# Designing a minibinder against a pirin family protein

The target is a pirin family protein from Mumia.

Target sequence: MVRGAERYETVGDGITTRHSFSYGAHYDADNVAFGPLRAVNEELLDPGAGYEGHRHSDVEIVTWVLEGVLAHEDSTGTRGLVRPGEVQHVSARAGLEHAERNASDREPLRFVQMMVAPSDEELADPDPPPPAYRQWDLQGARGYLLDVLRLRDGVTLHAALLDSGDVVALPEDGLVHLQVTRGSVEVAGTRLEAGDVVRVSGRGPVTVTAITSSEILAWHFAAPVPAPTQERP

Starting binder: MKKIEKITKEELEELFKLMKEVIEELKKRGMSSEDAEMKMSKEQDAFNMDPLEEYLSEEKFKRLRELFRRLPYGR

The predicted pose of the binder on its target:
Amino acid sequence: MVRGAERYETVGDGITTRHSFSYGAHYDADNVAFGPLRAVNEELLDPGAGYEGHRHSDVEIVTWVLEGVLAHEDSTGTRGLVRPGEVQHVSARAGLEHAERNASDREPLRFVQMMVAPSDEELADPDPPPPAYRQWDLQGARGYLLDVLRLRDGVTLHAALLDSGDVVALPEDGLVHLQVTRGSVEVAGTRLEAGDVVRVSGRGPVTVTAITSSEILAWHFAAPVPAPTQERP
Amino acid sequence: MKKIEKITKEELEELFKLMKEVIEELKKRGMSSEDAEMKMSKEQDAFNMDPLEEYLSEEKFKRLRELFRRLPYGR
């Protein structure tokens, strides 16, 4: 369990970042990763604040906006404005330089940015694919655990937009990283607030019950499947 | 392109110790603790340690760059 208020905090330049894992100046040897998930940073950017051009490589970056509008620009010439209800994915296997800023000069921006390592096979590829940018509207109904993004076999981001009293079940196998991004929920008899994280290792069914109108993000890293007797193309 | 070896726990500790040394040097030069920590967070986001070269000895900076490139994300 990582309580939102106990996350590592980095502050400056109109930016407040809360880190769920060791990052930058903040180190805990027992908190450096969860499966391929390496960083989960909740960012609060004052009007006009942002990150100037910087380069990523060998990483999958997923961004989920909670409030305001995120402006993206990158070295391929792509520009994007990302709002709540949209998902942004940057695949930076071969490398990409990008800038991110609050698009508003009057309103705050709050978002969660998540960094997932490529597989060992992907990292070993001497010819990684060029960088790719995608942005789309989240599809699906409230009260359901939605498939947001499948980065690769066994690595899936889910989200749920819940009304008070709604119940969803988490994936039962492998690893699950659950973050409450809005409101409050109950998981296994424990109340979680916005910012709180629970990390689950496949021990039977776990449900999330919304106490208030709430929003969650859940990374699922599936348990290895025994090798089949034949491979499918 | 060669495979990049996974960073060990001991190497992670070494990397963060070097990053802390940079932060202390920034503070010695008059930067507030908050500003120094934000600078480090931004350089990790940018996957570029080169702006930090002047805050470590040549040998330590070379080691910092080597270890940072082996982080499991944002190499």

All structures and outcomes here are computed rather than measured, and each effect comes from comparing the predicted interfaces of two designs.

## Side chains facing target Tyr23 and the Thr10 to Ile15 segment

The starting binder is our first template, the best design so far, on which each new design is built. The first design carries Ser41Thr/Tyr73Gly, and what the pair does, basically, is leave predicted binding as it was. In binder helix 2, Ser41 only grazes the target, whereas Thr41 hydrogen-bonds to target Thr10 and rests against target Tyr23. In helix 4, Tyr73 lies against target Tyr23, Arg38 and Met115, and glycine gives up that packing. A gain may be cancelling a loss, or neither change may matter much. The template is unchanged.

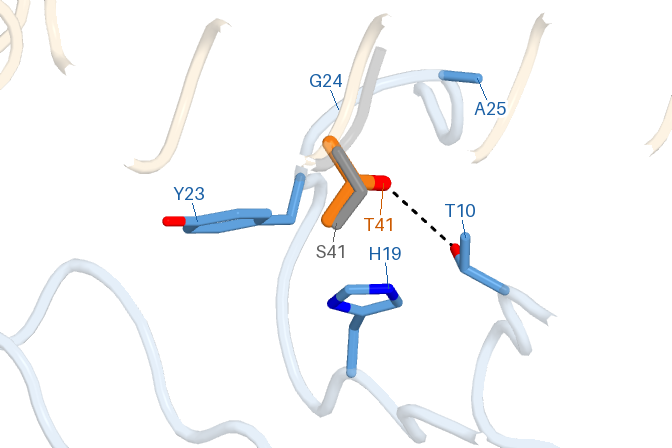
Ser41Thr near target Thr10, His19 and Tyr23, with the old side chain in gray, the new one in orange and target residues in blue. These views use one predicted model apiece and draw its polar contacts as dashes; the discussion ignores those that don't recur across predictions.

For the Asp35Leu variant, the interface is predicted to bind far worse. Binder Asp35, in helix 2, has no consistent contact with the target, yet with leucine there the binder can no longer be placed reliably. The contacts do not explain this. Swapping a charged group for a greasy one might disturb the binder's own structure, but that is conjecture.

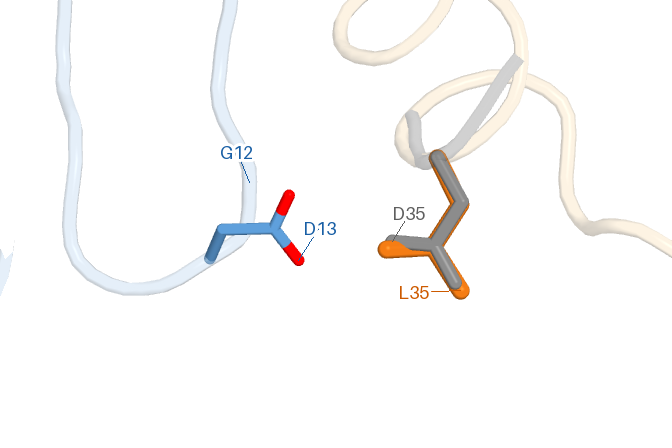
Asp35Leu near target Gly12 and Asp13, with the variant overlaid on the template's pose.

With Met19Gln/Tyr73Glu in place, the binder is predicted to underperform the template. Met19 in helix 1 normally covers target Gly24, and binder Tyr73 meets target Tyr23, Arg38 and Met115. Both mutations put more polar groups at packing sites, and the variant's pose is uncertain. Since the first design tolerates losing the Tyr73 ring, the cost may come from the new negative charge or from losing Met19.

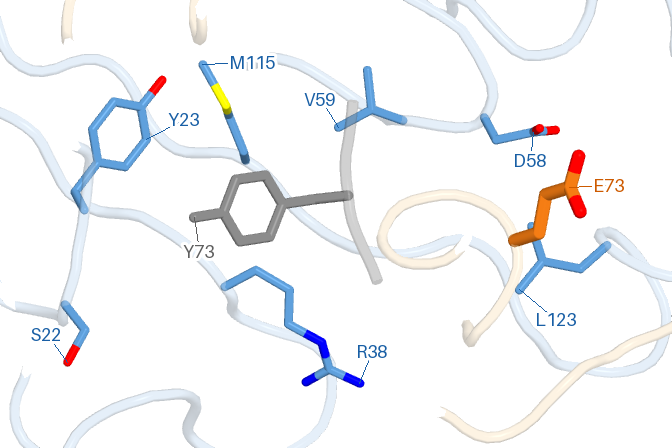
Tyr73Glu near target Tyr23, Arg38, Asp58 and Met115, with the variant overlaid on the template's pose.

What Met38Gln/Ala46Ser does is sharply reduce predicted binding. Both positions are in helix 2. Met38 spreads across target Thr10, Val11, Gly12 and Ile15, while Ala46 sits against target His54. The variant has no dependable binding mode to inspect. A plausible reading is that at least one site prefers a nonpolar side chain, because burying an amide or hydroxyl is costly without a hydrogen-bond partner.

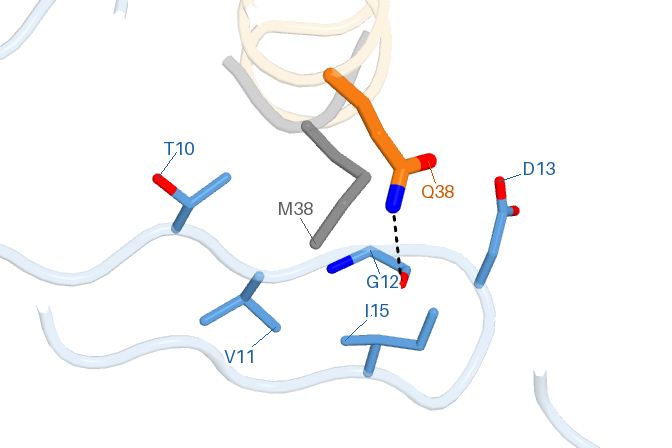
Met38Gln beside target Thr10, Val11, Gly12 and Ile15.

## Helix 1 and the target loop around Tyr27

For the Lys9Phe/Glu13Trp variant, the modelled interface binds far worse. In the template, Lys9 brushes target Tyr27, Ala29 and Asp30, and Glu13 leans on target Tyr27. With both replaced by aromatic rings, the prediction does not settle on a trustworthy pose. The rings may be too bulky or too nonpolar for this partly charged loop, although we cannot blame either one individually.

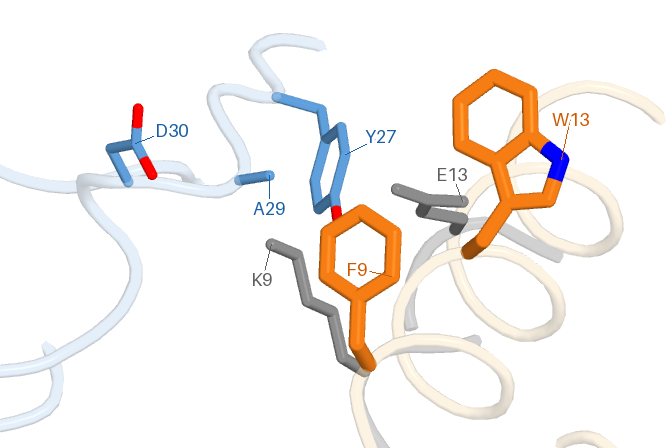
Lys9Phe/Glu13Trp facing target Tyr27, Ala29 and Asp30.

With Lys9Arg/Glu13Asp in place, the binder is predicted to outbind the template. Where lysine only brushes the loop, Arg9 lies against target Ala29 and forms a salt bridge with target Asp30. Binder Asp13 keeps the packing against target Tyr27 and adds hydrogen bonding to it, including through the backbone. Both mutations preserve charge, so the gain probably comes from geometry: arginine reaches farther, and aspartate holds its carboxylate closer to the helix. This design becomes the template.

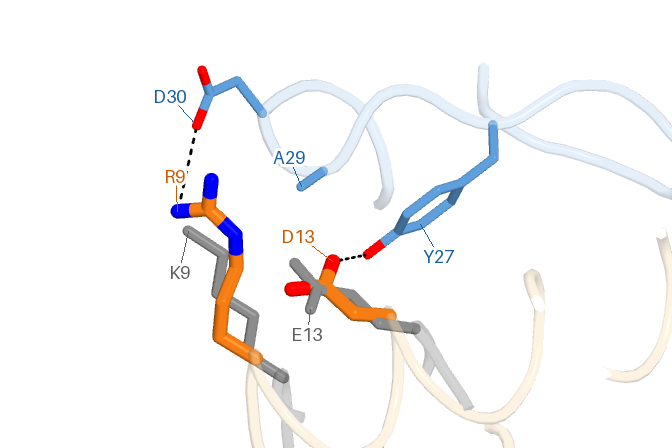
Lys9Arg/Glu13Asp facing target Tyr27, Ala29 and Asp30.

## Around target Ala25 and the His54 to Asp58 segment

What Glu37Gln does is reduce predicted binding. This helix 2 position touches target Ala25 with either side chain, so the contacts offer no explanation. The two residues are almost the same size, which suggests that the negative charge contributes something. Glu37 stays.

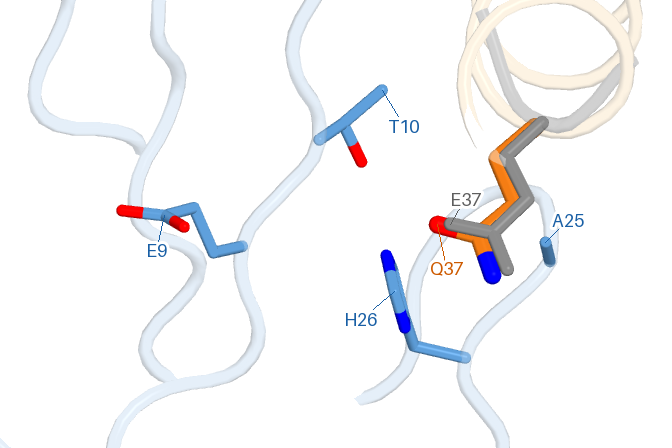
Glu37Gln near target Thr10, Ala25 and His26.

For the Arg9Lys/Arg75Asn variant, the interface is expected to bind about the same. Returning binder position 9 to lysine removes the salt bridge to target Asp30. At the binder's C terminus, Arg75 pairs with target Asp58, while Asn75 finds no lasting partner. Neither salt bridge seems essential, perhaps because water competes well for such charges. Binder Asp13 is still present, hinting that it accounts for much of the earlier gain. The template keeps both arginines.

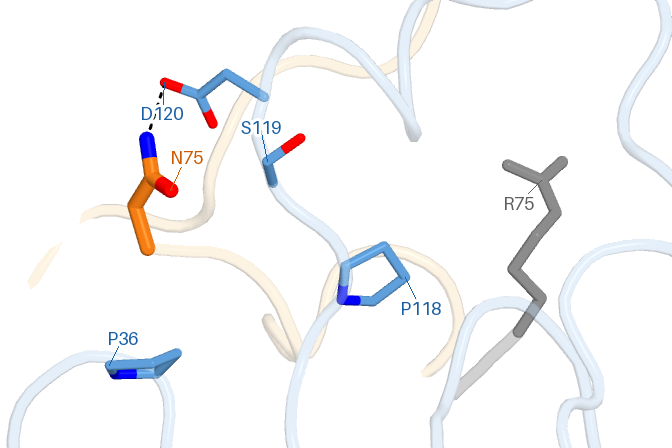
Arg75Asn near target Pro118, Ser119 and Asp120, with the template binder overlaid on the variant's pose.

With Phe47Trp in place, the binder appears to match the template in predicted binding. Phe47, in a binder loop, just reaches target Arg55, and tryptophan makes only glancing contact with target Arg55 and Ser57. The larger ring presumably adds little because it is not pressed against the target in this pose. Binder Arg75 also loses its packing against target Asp58. The template remains as it is.

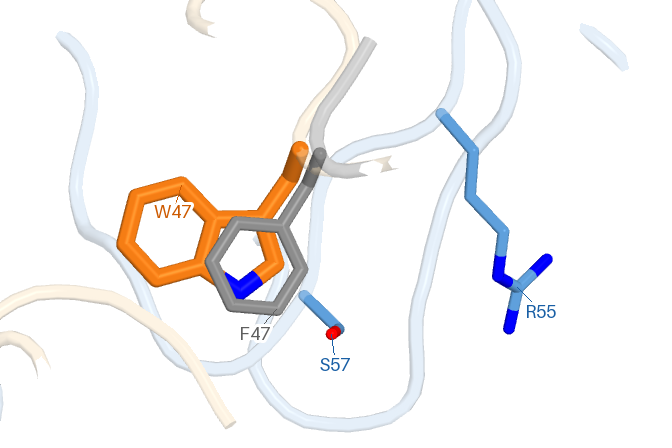
Phe47Trp beside target Arg55 and Ser57.

What Asp13Gly/Glu37Asp does is weaken computed binding. Glycine at binder position 13 loses the hydrogen bonds and nearly all the contact with target Tyr27, and glycine also tends to destabilize helices. Binder Asp37 still meets target Ala25. Elsewhere, binder Glu34 gains contact with target Val11 and Gly12, while binder Arg75 stops resting on target Asp58. The loss at Tyr27 is the likelier cause, but position 37 has already proved sensitive without a visible change in contacts.

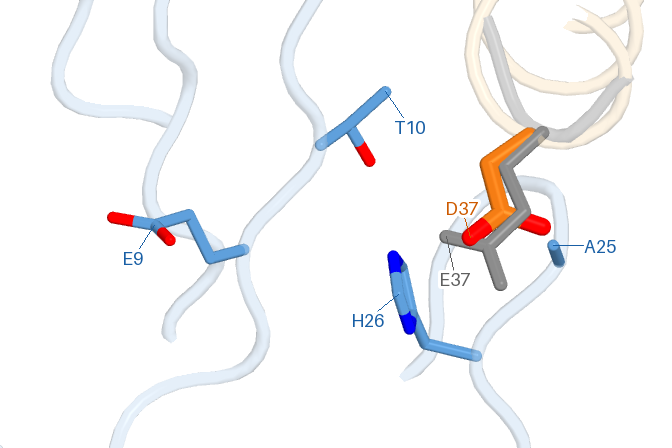
Glu37Asp near target Thr10, Ala25 and His26.

For the Ala46Gln variant, the interface is predicted to bind worse. Alanine and glutamine both sit against target His54, so no lost contact accounts for the result. Together with the earlier design containing Ala46Ser, this is consistent with a preference for a small nonpolar side chain, although only glutamine is tested alone.

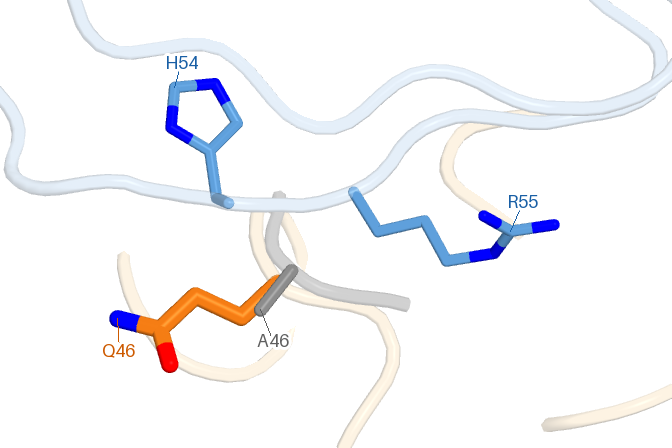
Ala46Gln beside target His54 and Arg55.

With Arg75Ser in place, the binder is expected to roughly match the template. Serine gives up the packing and salt bridge with target Asp58 and merely skims target Ser57. This single mutation supports what Arg9Lys/Arg75Asn suggests: the terminal arginine contributes little, however attractive its salt bridge looks. The template still carries only Lys9Arg/Glu13Asp.

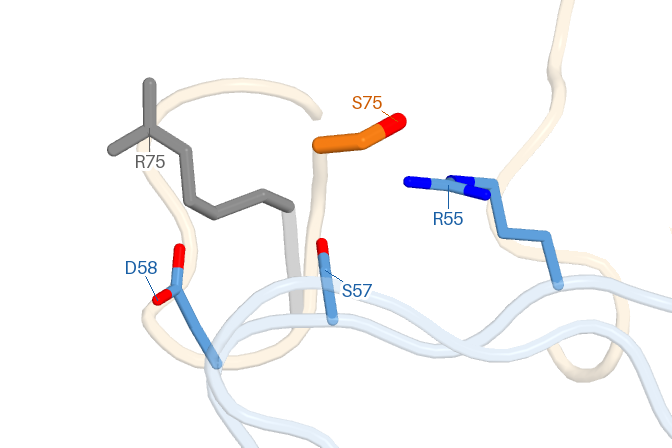
Arg75Ser near target Arg55, Ser57 and Asp58.

## Binder position 16 and target Ser22 to Tyr27

What Met1Phe/Phe16Leu does is lower predicted binding. In the template, Phe16 of helix 1 spans target Ser22, Tyr23 and Tyr27, but leucine reaches only Tyr27. At the binder's N terminus, Met1 touches target Ala124 and Pro126, whereas Phe1 makes no lasting contact. The binder also shifts. It picks up packing elsewhere, such as its Met19 against target Tyr27, but its Leu12 leaves that tyrosine and its Asp13 stops hydrogen-bonding to it. Either mutation could be responsible.

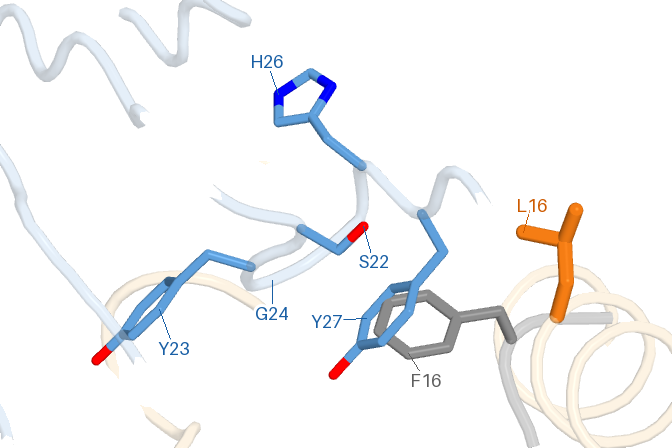
Phe16Leu facing target Ser22, Tyr23 and Tyr27.

For the Phe16Met/Glu34Thr variant, the modelled interface binds worse. Binder position 34 only grazes target Val11 before and after. Met16, like leucine, keeps target Tyr27 but loses target Ser22 and Tyr23. Nearby, binder Asp13 and Met19 lose their packing against target Tyr27 and Gly24, respectively. Neither of these last two designs isolates position 16, but their shared pattern suggests that hydrophobicity is not enough and the site needs a broad, flat ring.

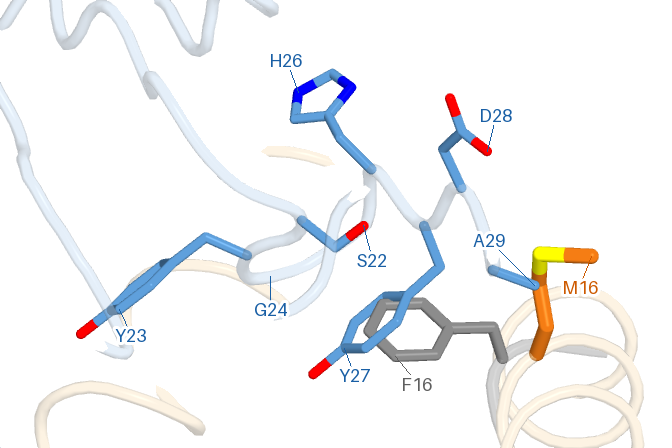
Phe16Met facing target Ser22, Tyr23 and Tyr27.

With Phe16Trp in place, the binder is predicted to outbind the template. Tryptophan stays against target Ser22 and Tyr27 and, although it gives up close contact with target Tyr23, adds a hydrogen bond to the backbone of target Gly24. Its indole offers both an aromatic face and an NH donor, which probably explains the advantage over phenylalanine. Farther away, binder Phe47 now meets target Arg38, and binder Arg75 loses its packing against target Asp58. Trp16 joins the template.

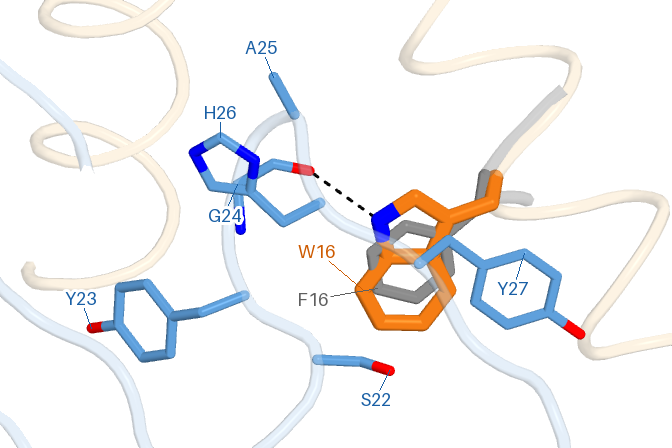
Phe16Trp facing target Ser22, Gly24 and Tyr27.

## The surface around target Arg38 and the interface edges

What Phe47Trp/Pro72Leu does is greatly boost predicted binding. Where binder Phe47 rests on target Arg38 alone, Trp47 also covers target Val59, Met115 and Ala117, a nonpolar patch well suited to a large ring. In helix 4, Pro72 makes only faint contact with target Arg38 and Ala117, whereas Leu72 forms a backbone hydrogen bond to that arginine. Its neighbors engage too: Leu71 meets target Val32, and Tyr73 lies against target Asp58 and hydrogen-bonds to its backbone.

Recall that Phe47Trp alone makes little difference on the earlier template. Removing proline's backbone constraint may let this region settle so that tryptophan can reach the patch, and Trp16 may help as well. Pro72Leu is not tested alone, so the credit belongs to the pair. Both mutations enter the template.

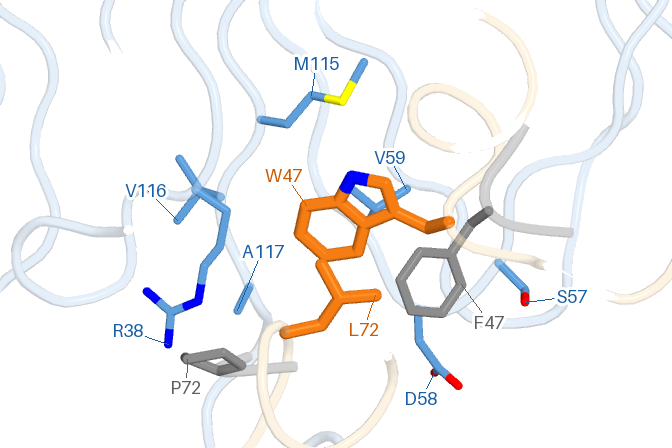
Phe47Trp/Pro72Leu near target Arg38, Val59, Met115 and Ala117.

For the Ile4Val/Glu34Asn variant, the interface is computed to bind about the same. Binder position 4, in the N-terminal loop, has no regular target partner with either residue, and position 34 remains at the fringe of target Val11. Binder Trp16 gains contact with target Tyr23 without an evident benefit. Both positions appear tolerant of these changes, and neither mutation is kept.

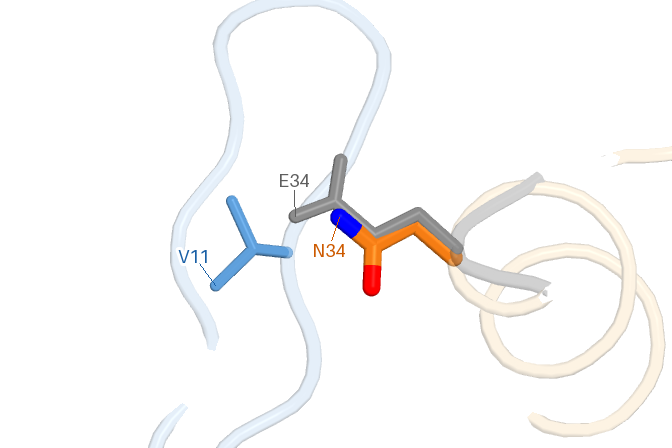
Glu34Asn beside target Val11.

With Lys6Pro/Lys20Asn in place, the binder appears to match the template in predicted binding. Neither lysine holds on to the target in the template. Pro6 does not either, and Asn20, in helix 1, only brushes target Ala25. Note that binder Lys6 forms a salt bridge with target Asp120 in the starting design, but that pairing is already absent here, so there is probably little to lose. The template is retained.

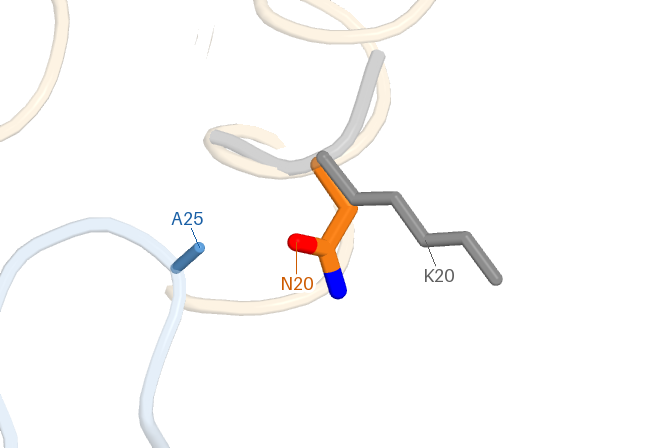
Lys20Asn beside target Ala25.

## The whole interface

The best design overall carries Lys9Arg/Glu13Asp/Phe16Trp/Phe47Trp/Pro72Leu. It is predicted to bind far better than the starting binder, and its interface is modelled with confidence.

Final binder: MKKIEKITREELDELWKLMKEVIEELKKRGMSSEDAEMKMSKEQDAWNMDPLEEYLSEEKFKRLRELFRRLLYGR

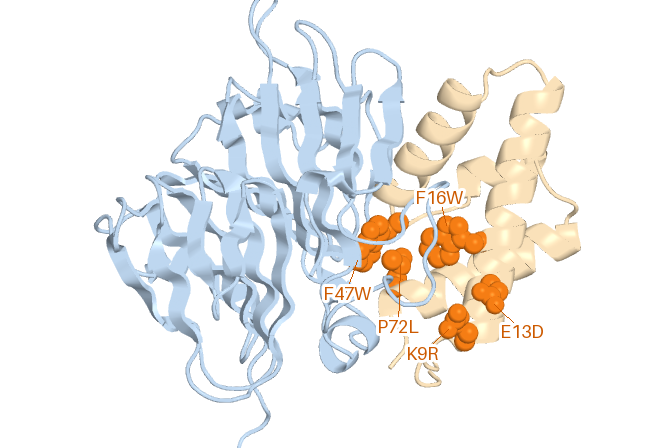
The final complex, with the target in pale blue, the binder in pale orange and the side chains that differ from the start as orange spheres.

What does this target want from a binder? Along helix 1, the predictions favor aspartate at position 13 to hydrogen-bond with target Tyr27, and tryptophan at position 16 to cover target Ser22 and Tyr27 while bonding to the backbone of target Gly24. Around target Arg38, they favor binder Trp47 together with Leu72, which pairs a large ring on the nonpolar patch with a backbone hydrogen bond.

In helix 2, the predictions favor keeping acidic residues at positions 35 and 37, for reasons the contacts do not reveal, and a small alanine at position 46. Binder Met19 and Met38 seem best left nonpolar, though that evidence comes from paired mutations. Binder Lys42, Gln44 and Asp45 make polar contacts with target Asp13, Gly24 and Tyr23, respectively, but their importance is untested.

The predictions argue against nonaromatic replacements at binder position 16, glycine at 13, and bulky rings at 9 and 13 together, again on the evidence of paired mutations. They are largely indifferent to the salt bridges from binder Arg9 and Arg75, and instead favor close packing supported by well-placed hydrogen bonds.